Nanobody variants against a methylated-DNA--protein-cysteine methyltransferase

The target is the constitutive methylated-DNA--protein-cysteine methyltransferase from Eubacteriales, a DNA repair protein.

Target sequence: MSNITFDMPIDRTVTVITDGRNITNIVFDMNIPDCPDPICEKAKEQFLAYFDGRLKKFSLPYDISGIGTPFFRSILTAVQKIPYGERVTYMQAAEMAGSKAVRACGSALKRNPLPILIPCHRIVPASGGIGCYMGTQGIDIKKFLLETEEKYK

Starting nanobody: QVQLVESGGGLVQAGGSLRLSCAASGFTVSDYANAWYRQAPGKQRELVAAILLDGVTVYADFVKGRFTISRGNAKNTVYLQMNSLSVEDTAVYYCATQEFLDNADVIMYWGQGTQVTVSS

Predicted starting complex, target first:
């Protein structure tokens, strides 16, 4: 297992974790000490470029074929199709996955092991907000990702 | 209301063992990521071990197989089993949990800490 931690432009951190072949997890604010491999180094480069608006499509290895239930995988597969700078509602995301189970879709997205790469941040409530919103630092990760994409699309 | 209460710290001789417990209330430990951090005097808080939402465990390099993080779901408790302790392990140990507010954001919650002192 290998991993790399780096800063977001907001006062948050991200850690990429690999198994030597694929990225397996992306986590925030855990500050896991570095033990990098070549995939970690490539991921750091692409994530930093993405945060700076210089990259719109990742070319990093990951594999969801063996994780969770078929429903979970269908949700993540549908989310992969949402283009940079675009947003869909929770209902639209469920429909893209061939399902009417909107609440189950939302619950599945909270367990996404690969945020940013599988762009769950592009799914928003029909009411026009961005979902749950915390004002502890005045900026959150979902807001930052959506604003970055809006700025550079 | 999320609460984390650490226990199991104390004084131990080098080479000894301790088990730290983090009793959680207001949430189910297996629905969140859980971690142990430590802070020695004059040093920054550093990760010791984490168990992620999908069950993946991560250890700081200095652990070198001596510590094990685990969950006791029946007691809603996170554990850190610490073996082969040395004086360099002396620190306040903090339990932390990470709540997922949305599909792209998190909050960290912290316990008050428990002192571990390793004598030579």
């Amino acid at each position: 297992m290998s991993n790399i931690t780096f800063d977001m432009p907001i006062d948050r951190t991200v850690t990429v974790i690999t198994d030597g072949r694929n990225i397996t997890n992306i986590v925030f604010d855990m500050n896991i000490p570095d033990c990098p491999d070549p995939i970690c180094e490539k991921a750091k480069e692409q994530f930093l470029a993405y945060f700076d608006g210089r990259l719109k499509k990742f070319s990093l290895p990951y594999d969801i074929s063996g994780i969770g239930t078929p429903f979970f995988r269908s949700i993540l597969t549908a989310v992969q199709k949402i283009p940079y700078g675009e947003r869909v509602t929770y209902m639209q995301a469920a429909e893209m996955a061939g399902s009417k189970a909107v609440r189950a879709c939302g619950s599945a997205l909270k367990r996404n092991p690969l945020p940013i790469l599988i762009p769950c941040h592009r799914i928003v409530p029909a009411s026009g907000g961005i979902g749950c919103y915390m004002g502890t630092q005045g900026i959150d990760i979902k807001k930052f990702l959506l604003e970055t994409e809006e700025k550079y699309k | 209301q999320v609460q984390l209460v650490e226990s199991g710290g104390g004084l131990v001789q080098a080479g000894g063992s301790l088990r730290l417990s983090c009793a959680a209330s207001g949430f189910t430990v297996s629905d969140y990521a859980n971690a142990w951090y430590r802070q020695a005097p004059g040093k920054q808080r550093e990760l010791v071990a984490a168990i992620l939402l999908d069950g993946v465990t991560v250890y700081a390099d200095f652990v070198k197989g001596r510590f094990t993080i685990s969950r006791g779901n029946a007691k809603n408790t996170v554990y850190l089993q610490m073996n082969s302790l040395s004086v360099e392990d002396t620190a306040v140990y903090y339990c932390a949990t990470q709540e997922f507010l949305d599909n792209a954001d998190v909050i960290m919650y912290w316990g008050q800490g428990t002192q571990v002192t390793v004598s030579s």

The site includes a target strand and loop from Asn25 to Pro33, along with helical residues such as Arg111, Cys120, His121, Ile141 and Lys142. Numbering runs sequentially along each chain, with no antibody scheme. Every structure and every effect on binding here is computed, not measured. All mutations are in the binder, and each variant is built on the running best, initially the starting nanobody.

In CDR3, Gln98 hydrogen-bonds to the backbone of target Phe28, while Asp105 bonds to target Arg12 and Ile141. Is Q98M with D105V predicted to be harmful or helpful?

Result: Very harmful. No reliable pose emerges. Losing polar anchors is a plausible cause, though neither mutation is isolated.

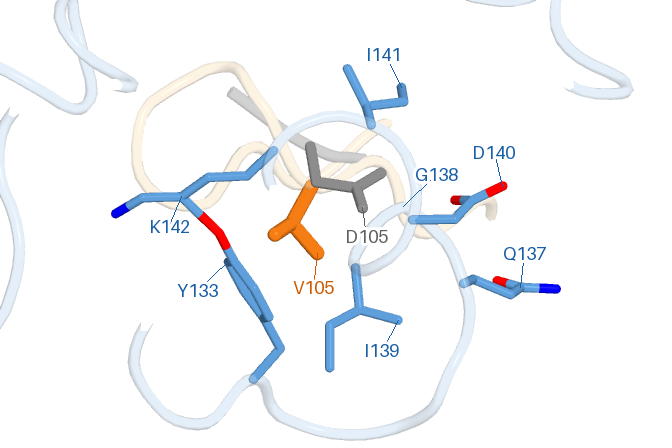
D105V, with the old side chain gray, the new one orange and target residues, including Asp140 and Ile141, blue. Here and below, any dashes link polar atoms that lie close in one sampled model; the text counts only contacts that most of the models share.

Thr57 in CDR2 grazes target Met1, and Asp102 in CDR3 forms a salt bridge with target Lys142. Do T57Q and D102E do anything to predicted binding?

Result: Not really. Glu102 hydrogen-bonds to target Tyr90 instead, perhaps an even trade. Neither mutation is kept.

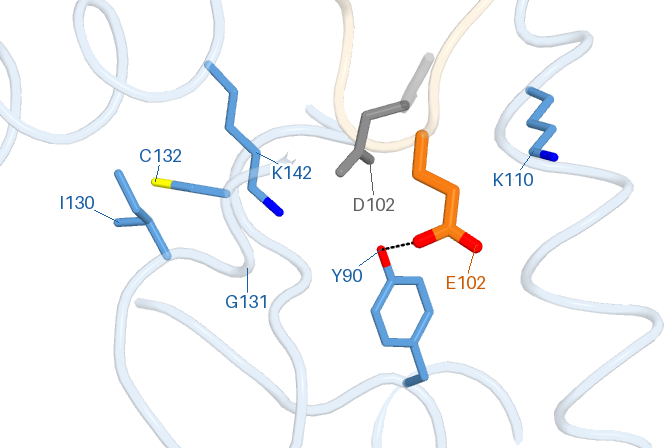
D102E with target Tyr90 and Lys142.

Binder Asp105 pairs with target Arg12 but lies near the target's negative Asp140. How is predicted binding affected by D105Y?

Result: Positively, and this becomes the running best. Tyr105 rests against target Tyr133, Met134 and Asp140. Added packing and relief of charge repulsion may outweigh the lost salt bridge.

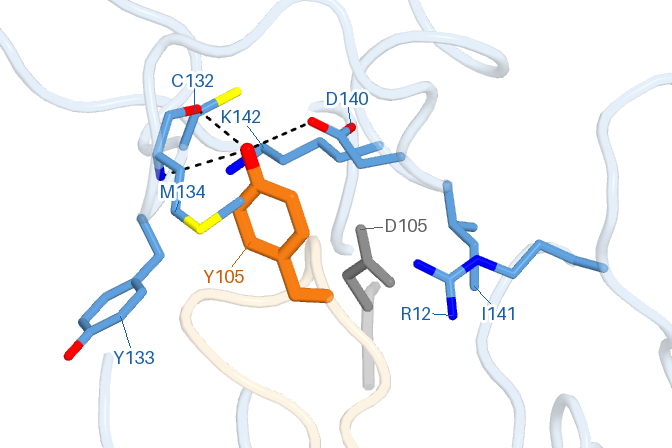
D105Y with target Tyr133, Met134 and Asp140.

Asp31 in CDR1 skims target Lys110 and Arg111. In CDR2, Leu53 leans on target Arg111 and Asp54 hydrogen-bonds to target Asn25. If the binder carried D31K, L53D and D54H, would predicted binding get stronger?

Result: No, it would weaken. Asp53 forms a salt bridge with target Arg111, His54 reaches target Ile67, Phe72 and Pro113, and Lys31 has no stable partner. These contacts do not readily explain the decline.

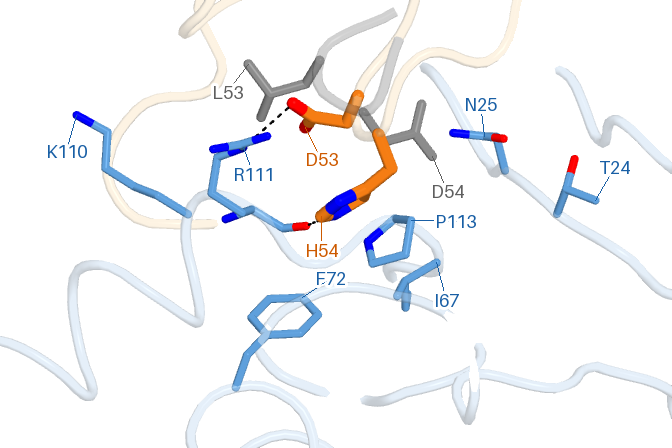
D54H and L53D with target Asn25, Phe72 and Arg111.

Ser30 in CDR1 brushes target Arg111, and Asn103 in CDR3 sits against target Cys120. For the S30W and N103Y variant, what is the direction of any predicted change in binding?

Result: Downward. Trp30 remains peripheral. Tyr103 adds contact with target His121, but binder Leu101 and Tyr105 lose their packing on target Tyr133, so the larger ring may disturb the loop.

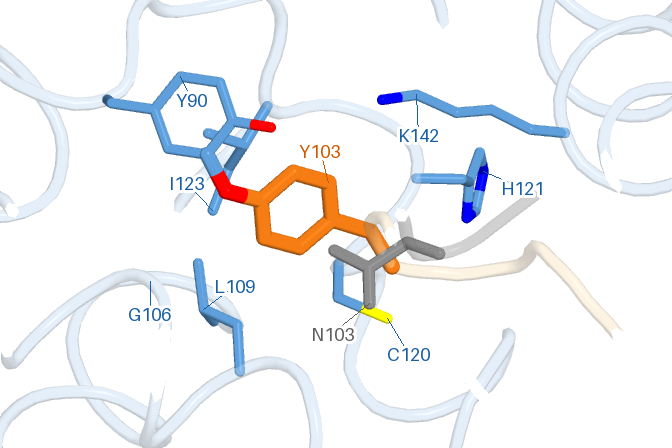
N103Y with target Cys120 and His121.

Binder Asp102 now only grazes target Tyr90, Tyr133 and Lys142, while its neighbor Asn103 contacts target Cys120. Does D102L with N103D strengthen predicted binding?

Result: No, it gets much weaker. Leu102 lies against target Tyr90, Gly106, Leu109 and Lys110, and Asp103 forms a salt bridge with target Lys142. These favorable-looking contacts leave the drop unexplained.

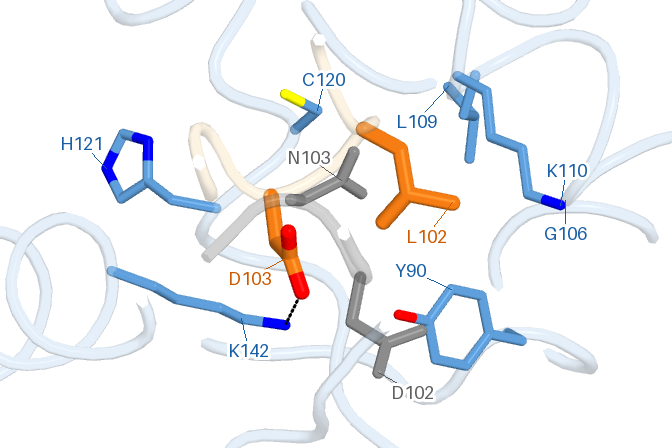
N103D and D102L with target Tyr90, Leu109 and Lys142.

Ala33 in CDR1 touches target Met30, binder Asp54 bonds to target Asn25, and Ala104 in CDR3 meets target Ile141 and Lys142. Are A33N, D54N and A104V together predicted to help or harm?

Result: Neither, and they are not kept. Asn33 and Asn54 retain the old partners, while Val104 fits against target His121, Ile141 and Lys142. Small gains and losses could be cancelling.

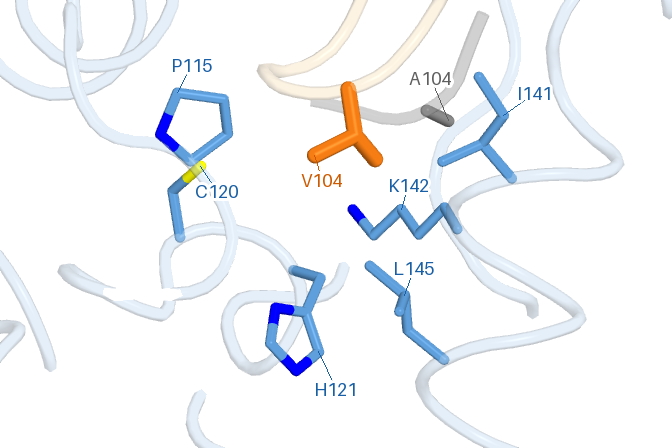
A104V with target His121, Ile141 and Lys142, the old binder overlaid on the new pose.

In CDR2, Val56 and Val58 touch target Met1 and Ile32 respectively, and binder Asn103 contacts target Cys120. Do V56T, V58R and N103D change predicted binding at all?

Result: Yes, they weaken it greatly. The binder cannot be placed with confidence. Putting polar or charged groups against nonpolar partners may be responsible.

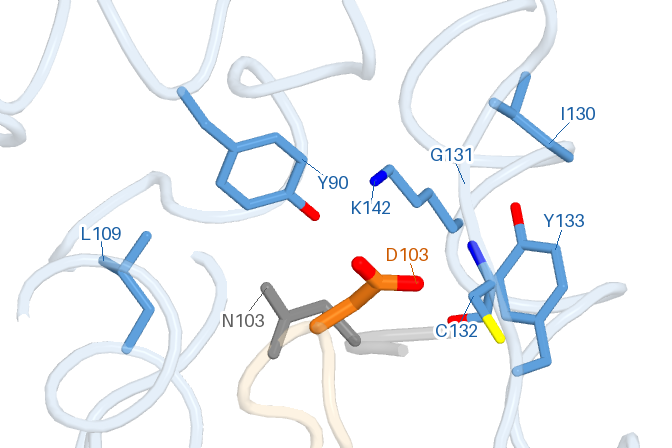
N103D with target Tyr90, Leu109 and Lys142.

Phe100 in CDR3 rests on target Phe28. How does F100I affect modelled binding?

Result: It hardly does, so the running best stands. Ile100 merely brushes target Lys110, suggesting that the aromatic contact is dispensable.

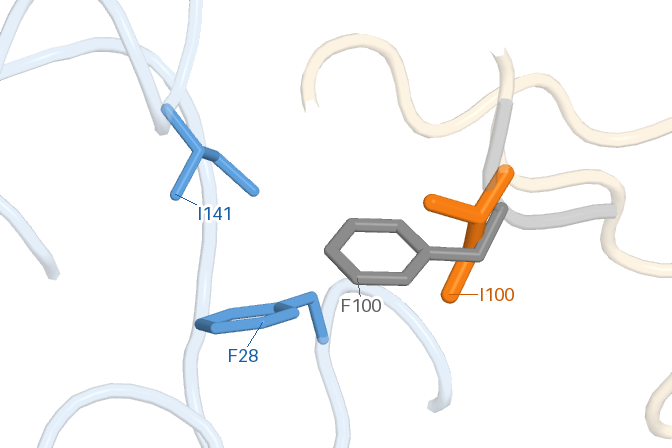
F100I with target Phe28 and Ile141.

Leu52 in CDR2 covers target Asn25, Val27 and Met30. In CDR3, Tyr105 contacts target Tyr133, Met134 and Asp140, and binder Met108 grazes target Asp29. With L52N, Y105S and M108R, would predicted binding get stronger?

Result: No, it would weaken sharply. The pose changes, with Asn52 bonding to the backbone of target Phe28, and binder Ser105 and Arg108 finding no lasting partners. Lost hydrophobic packing is a likely contributor.

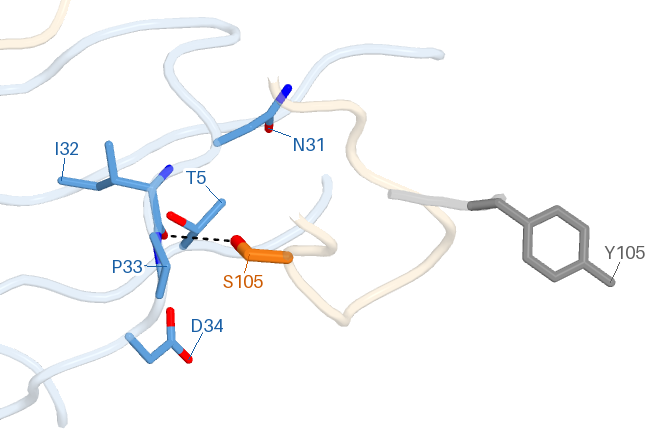
Y105S with target Asn31, Ile32 and Pro33, the old binder overlaid on the new pose.

Binder Asp102 lightly touches target Tyr90, Tyr133 and Lys142. For D102L alone, which way, if any, does predicted binding move?

Result: Downward. Leu102 makes only glancing contacts, and an acid may better suit the nearby target lysines. The decline is larger when N103D accompanies it, suggesting that N103D carries its own cost.

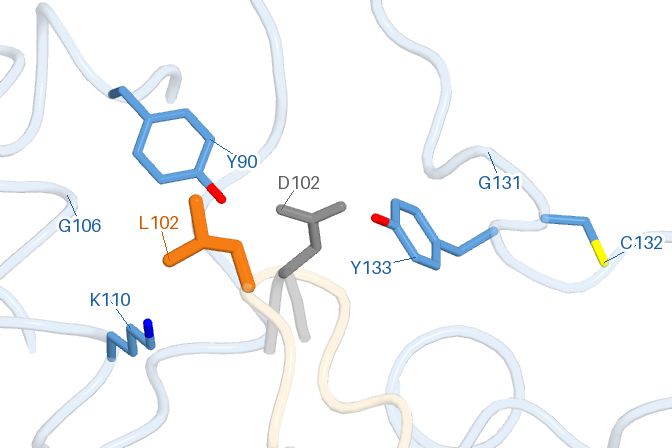
D102L with target Tyr90, Gly106 and Lys110.

Binder Asp54 hydrogen-bonds to target Asn25, and binder Asn103 meets target Cys120. Does D54G with N103D strengthen modelled binding?

Result: No, it gets weaker. Gly54 holds no steady contact, and Asp103 only skirts target Asp140 and Lys142. Either lost interaction could matter.

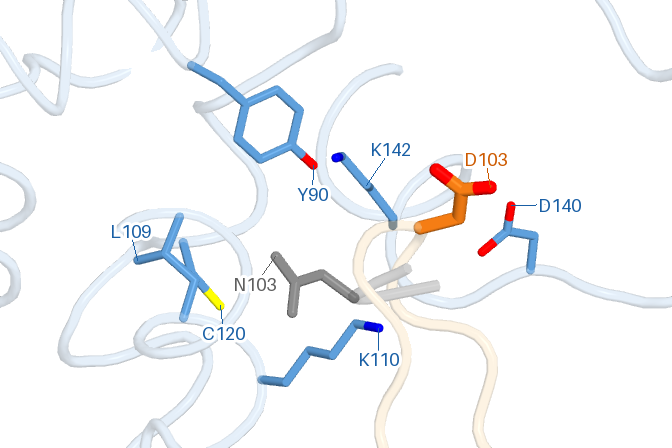
N103D with target Cys120, Asp140 and Lys142.

Binder Phe100 touches target Phe28, binder Ala104 meets target Ile141 and Lys142, and binder Tyr105 lies on target Tyr133, Met134 and Asp140. Are F100I, A104V and Y105D predicted to be harmful or helpful?

Result: Helpful, and all three enter the running best. Ile100 contacts target Lys110, and Val104 nestles against target His121, Ile141 and Lys142. The restored Asp105 hydrogen-bonds to the target backbone from Asp140 to Lys142. Earlier, F100I is neutral, A104V belongs to a neutral variant and tyrosine beats aspartate, so these residues probably depend on one another.

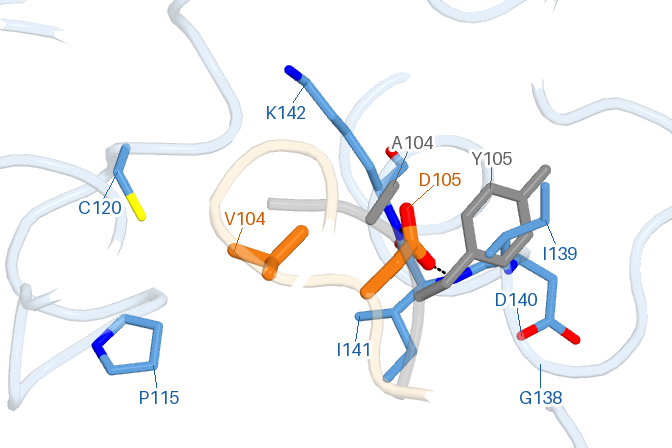
Y105D and A104V with target Asp140, Ile141 and Lys142.

Binder Ala33 now lacks a steady partner, and Asp105 holds the target backbone close to the charge of target Asp140. Do A33H and D105N do anything to predicted binding?

Result: Yes, they strengthen it, and both are carried forward. His33 packs against target Val27 and Met30, while binder Asn105 keeps the bonds to the backbone of target Ile141 and Lys142. New packing, reduced repulsion or both could account for the gain.

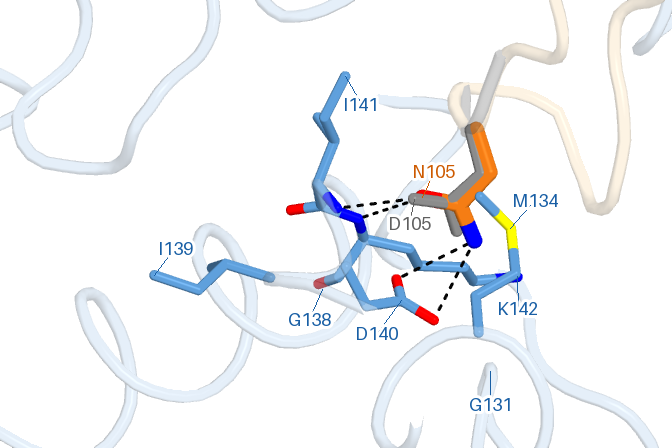
D105N with target Asp140, Ile141 and Lys142.

Binder Val56 now touches target Asn25, and binder Val104 sits among target His121, Ile141 and Lys142. How is predicted binding affected by V56Q and V104D?

Result: Negatively. Gln56 shifts to target Met1. Asp104 bonds to the backbone of target His121 but also lies against target Leu145, where burying a charge may be costly.

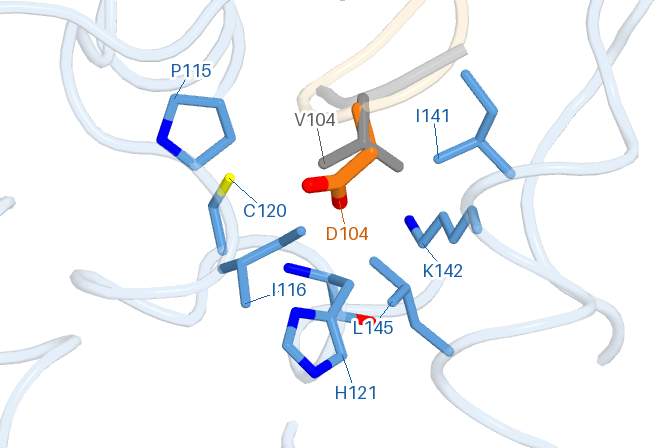
V104D with target His121, Ile141 and Leu145.

Ile107 in CDR3 just reaches target Met134. If the binder carried I107F, would modelled binding get stronger?

Result: No, it would stay about the same, and the mutation is not kept. Phe107 rests on target Met134 and Gln137, but extra packing here seems to add little.

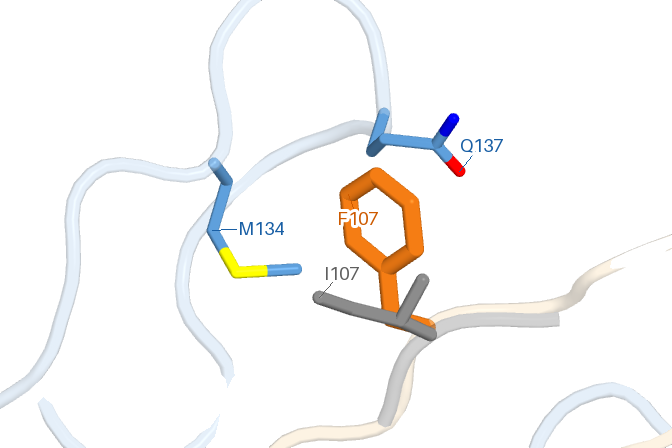
I107F with target Met134 and Gln137.

Binder Leu53 holds target Arg111 through packing and a backbone hydrogen bond. Binder Gln98 bonds to target Phe28, and binder Met108 skims target Asp29. For L53E, Q98N and M108L, what is the direction of any predicted change?

Result: Steeply downward, with no dependable pose. The shorter Asn98 may fail to reach the target backbone, but the other mutations could also be responsible.

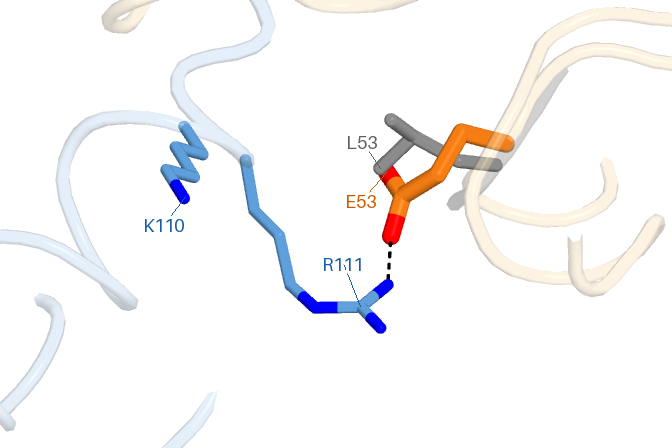
L53E with target Lys110 and Arg111.

The overall best carries A33H, F100I, A104V and D105N. It is predicted to bind far better than the start, with a confidently modelled interface.

Final sequence: QVQLVESGGGLVQAGGSLRLSCAASGFTVSDYHNAWYRQAPGKQRELVAAILLDGVTVYADFVKGRFTISRGNAKNTVYLQMNSLSVEDTAVYYCATQEILDNVNVIMYWGQGTQVTVSS

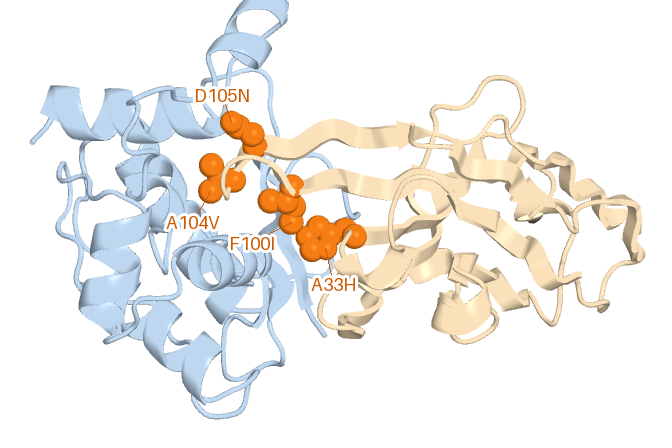
The final complex, with the target pale blue, the binder pale orange and side chains that differ from the start as orange spheres.

The predictions favor a binder that covers the target's Val27, Met30 and Ile32 with nonpolar or aromatic side chains, here His33, Leu47, Leu52 and Val58. Beside these, binder Tyr37 and Gln98 hydrogen-bond to the target backbone, and binder Asp54 bonds to target Asn25. Support for these positions comes from contacts and combined mutations, so their individual weights are uncertain.

In CDR3, the predictions favor an acid at 102 near target Lys142, asparagine at 103 against target Cys120, and a small nonpolar residue at 104. With valine there, the best design uses neutral asparagine at 105 to bond to the target backbone, while tyrosine serves well beside alanine. Binder positions 100 and 107 tolerate the hydrophobic swaps tried. The predictions disfavor leucine at 102, along with combinations that put aspartate at 103 or 104, replace Gln98, or make Leu52 or Val58 polar.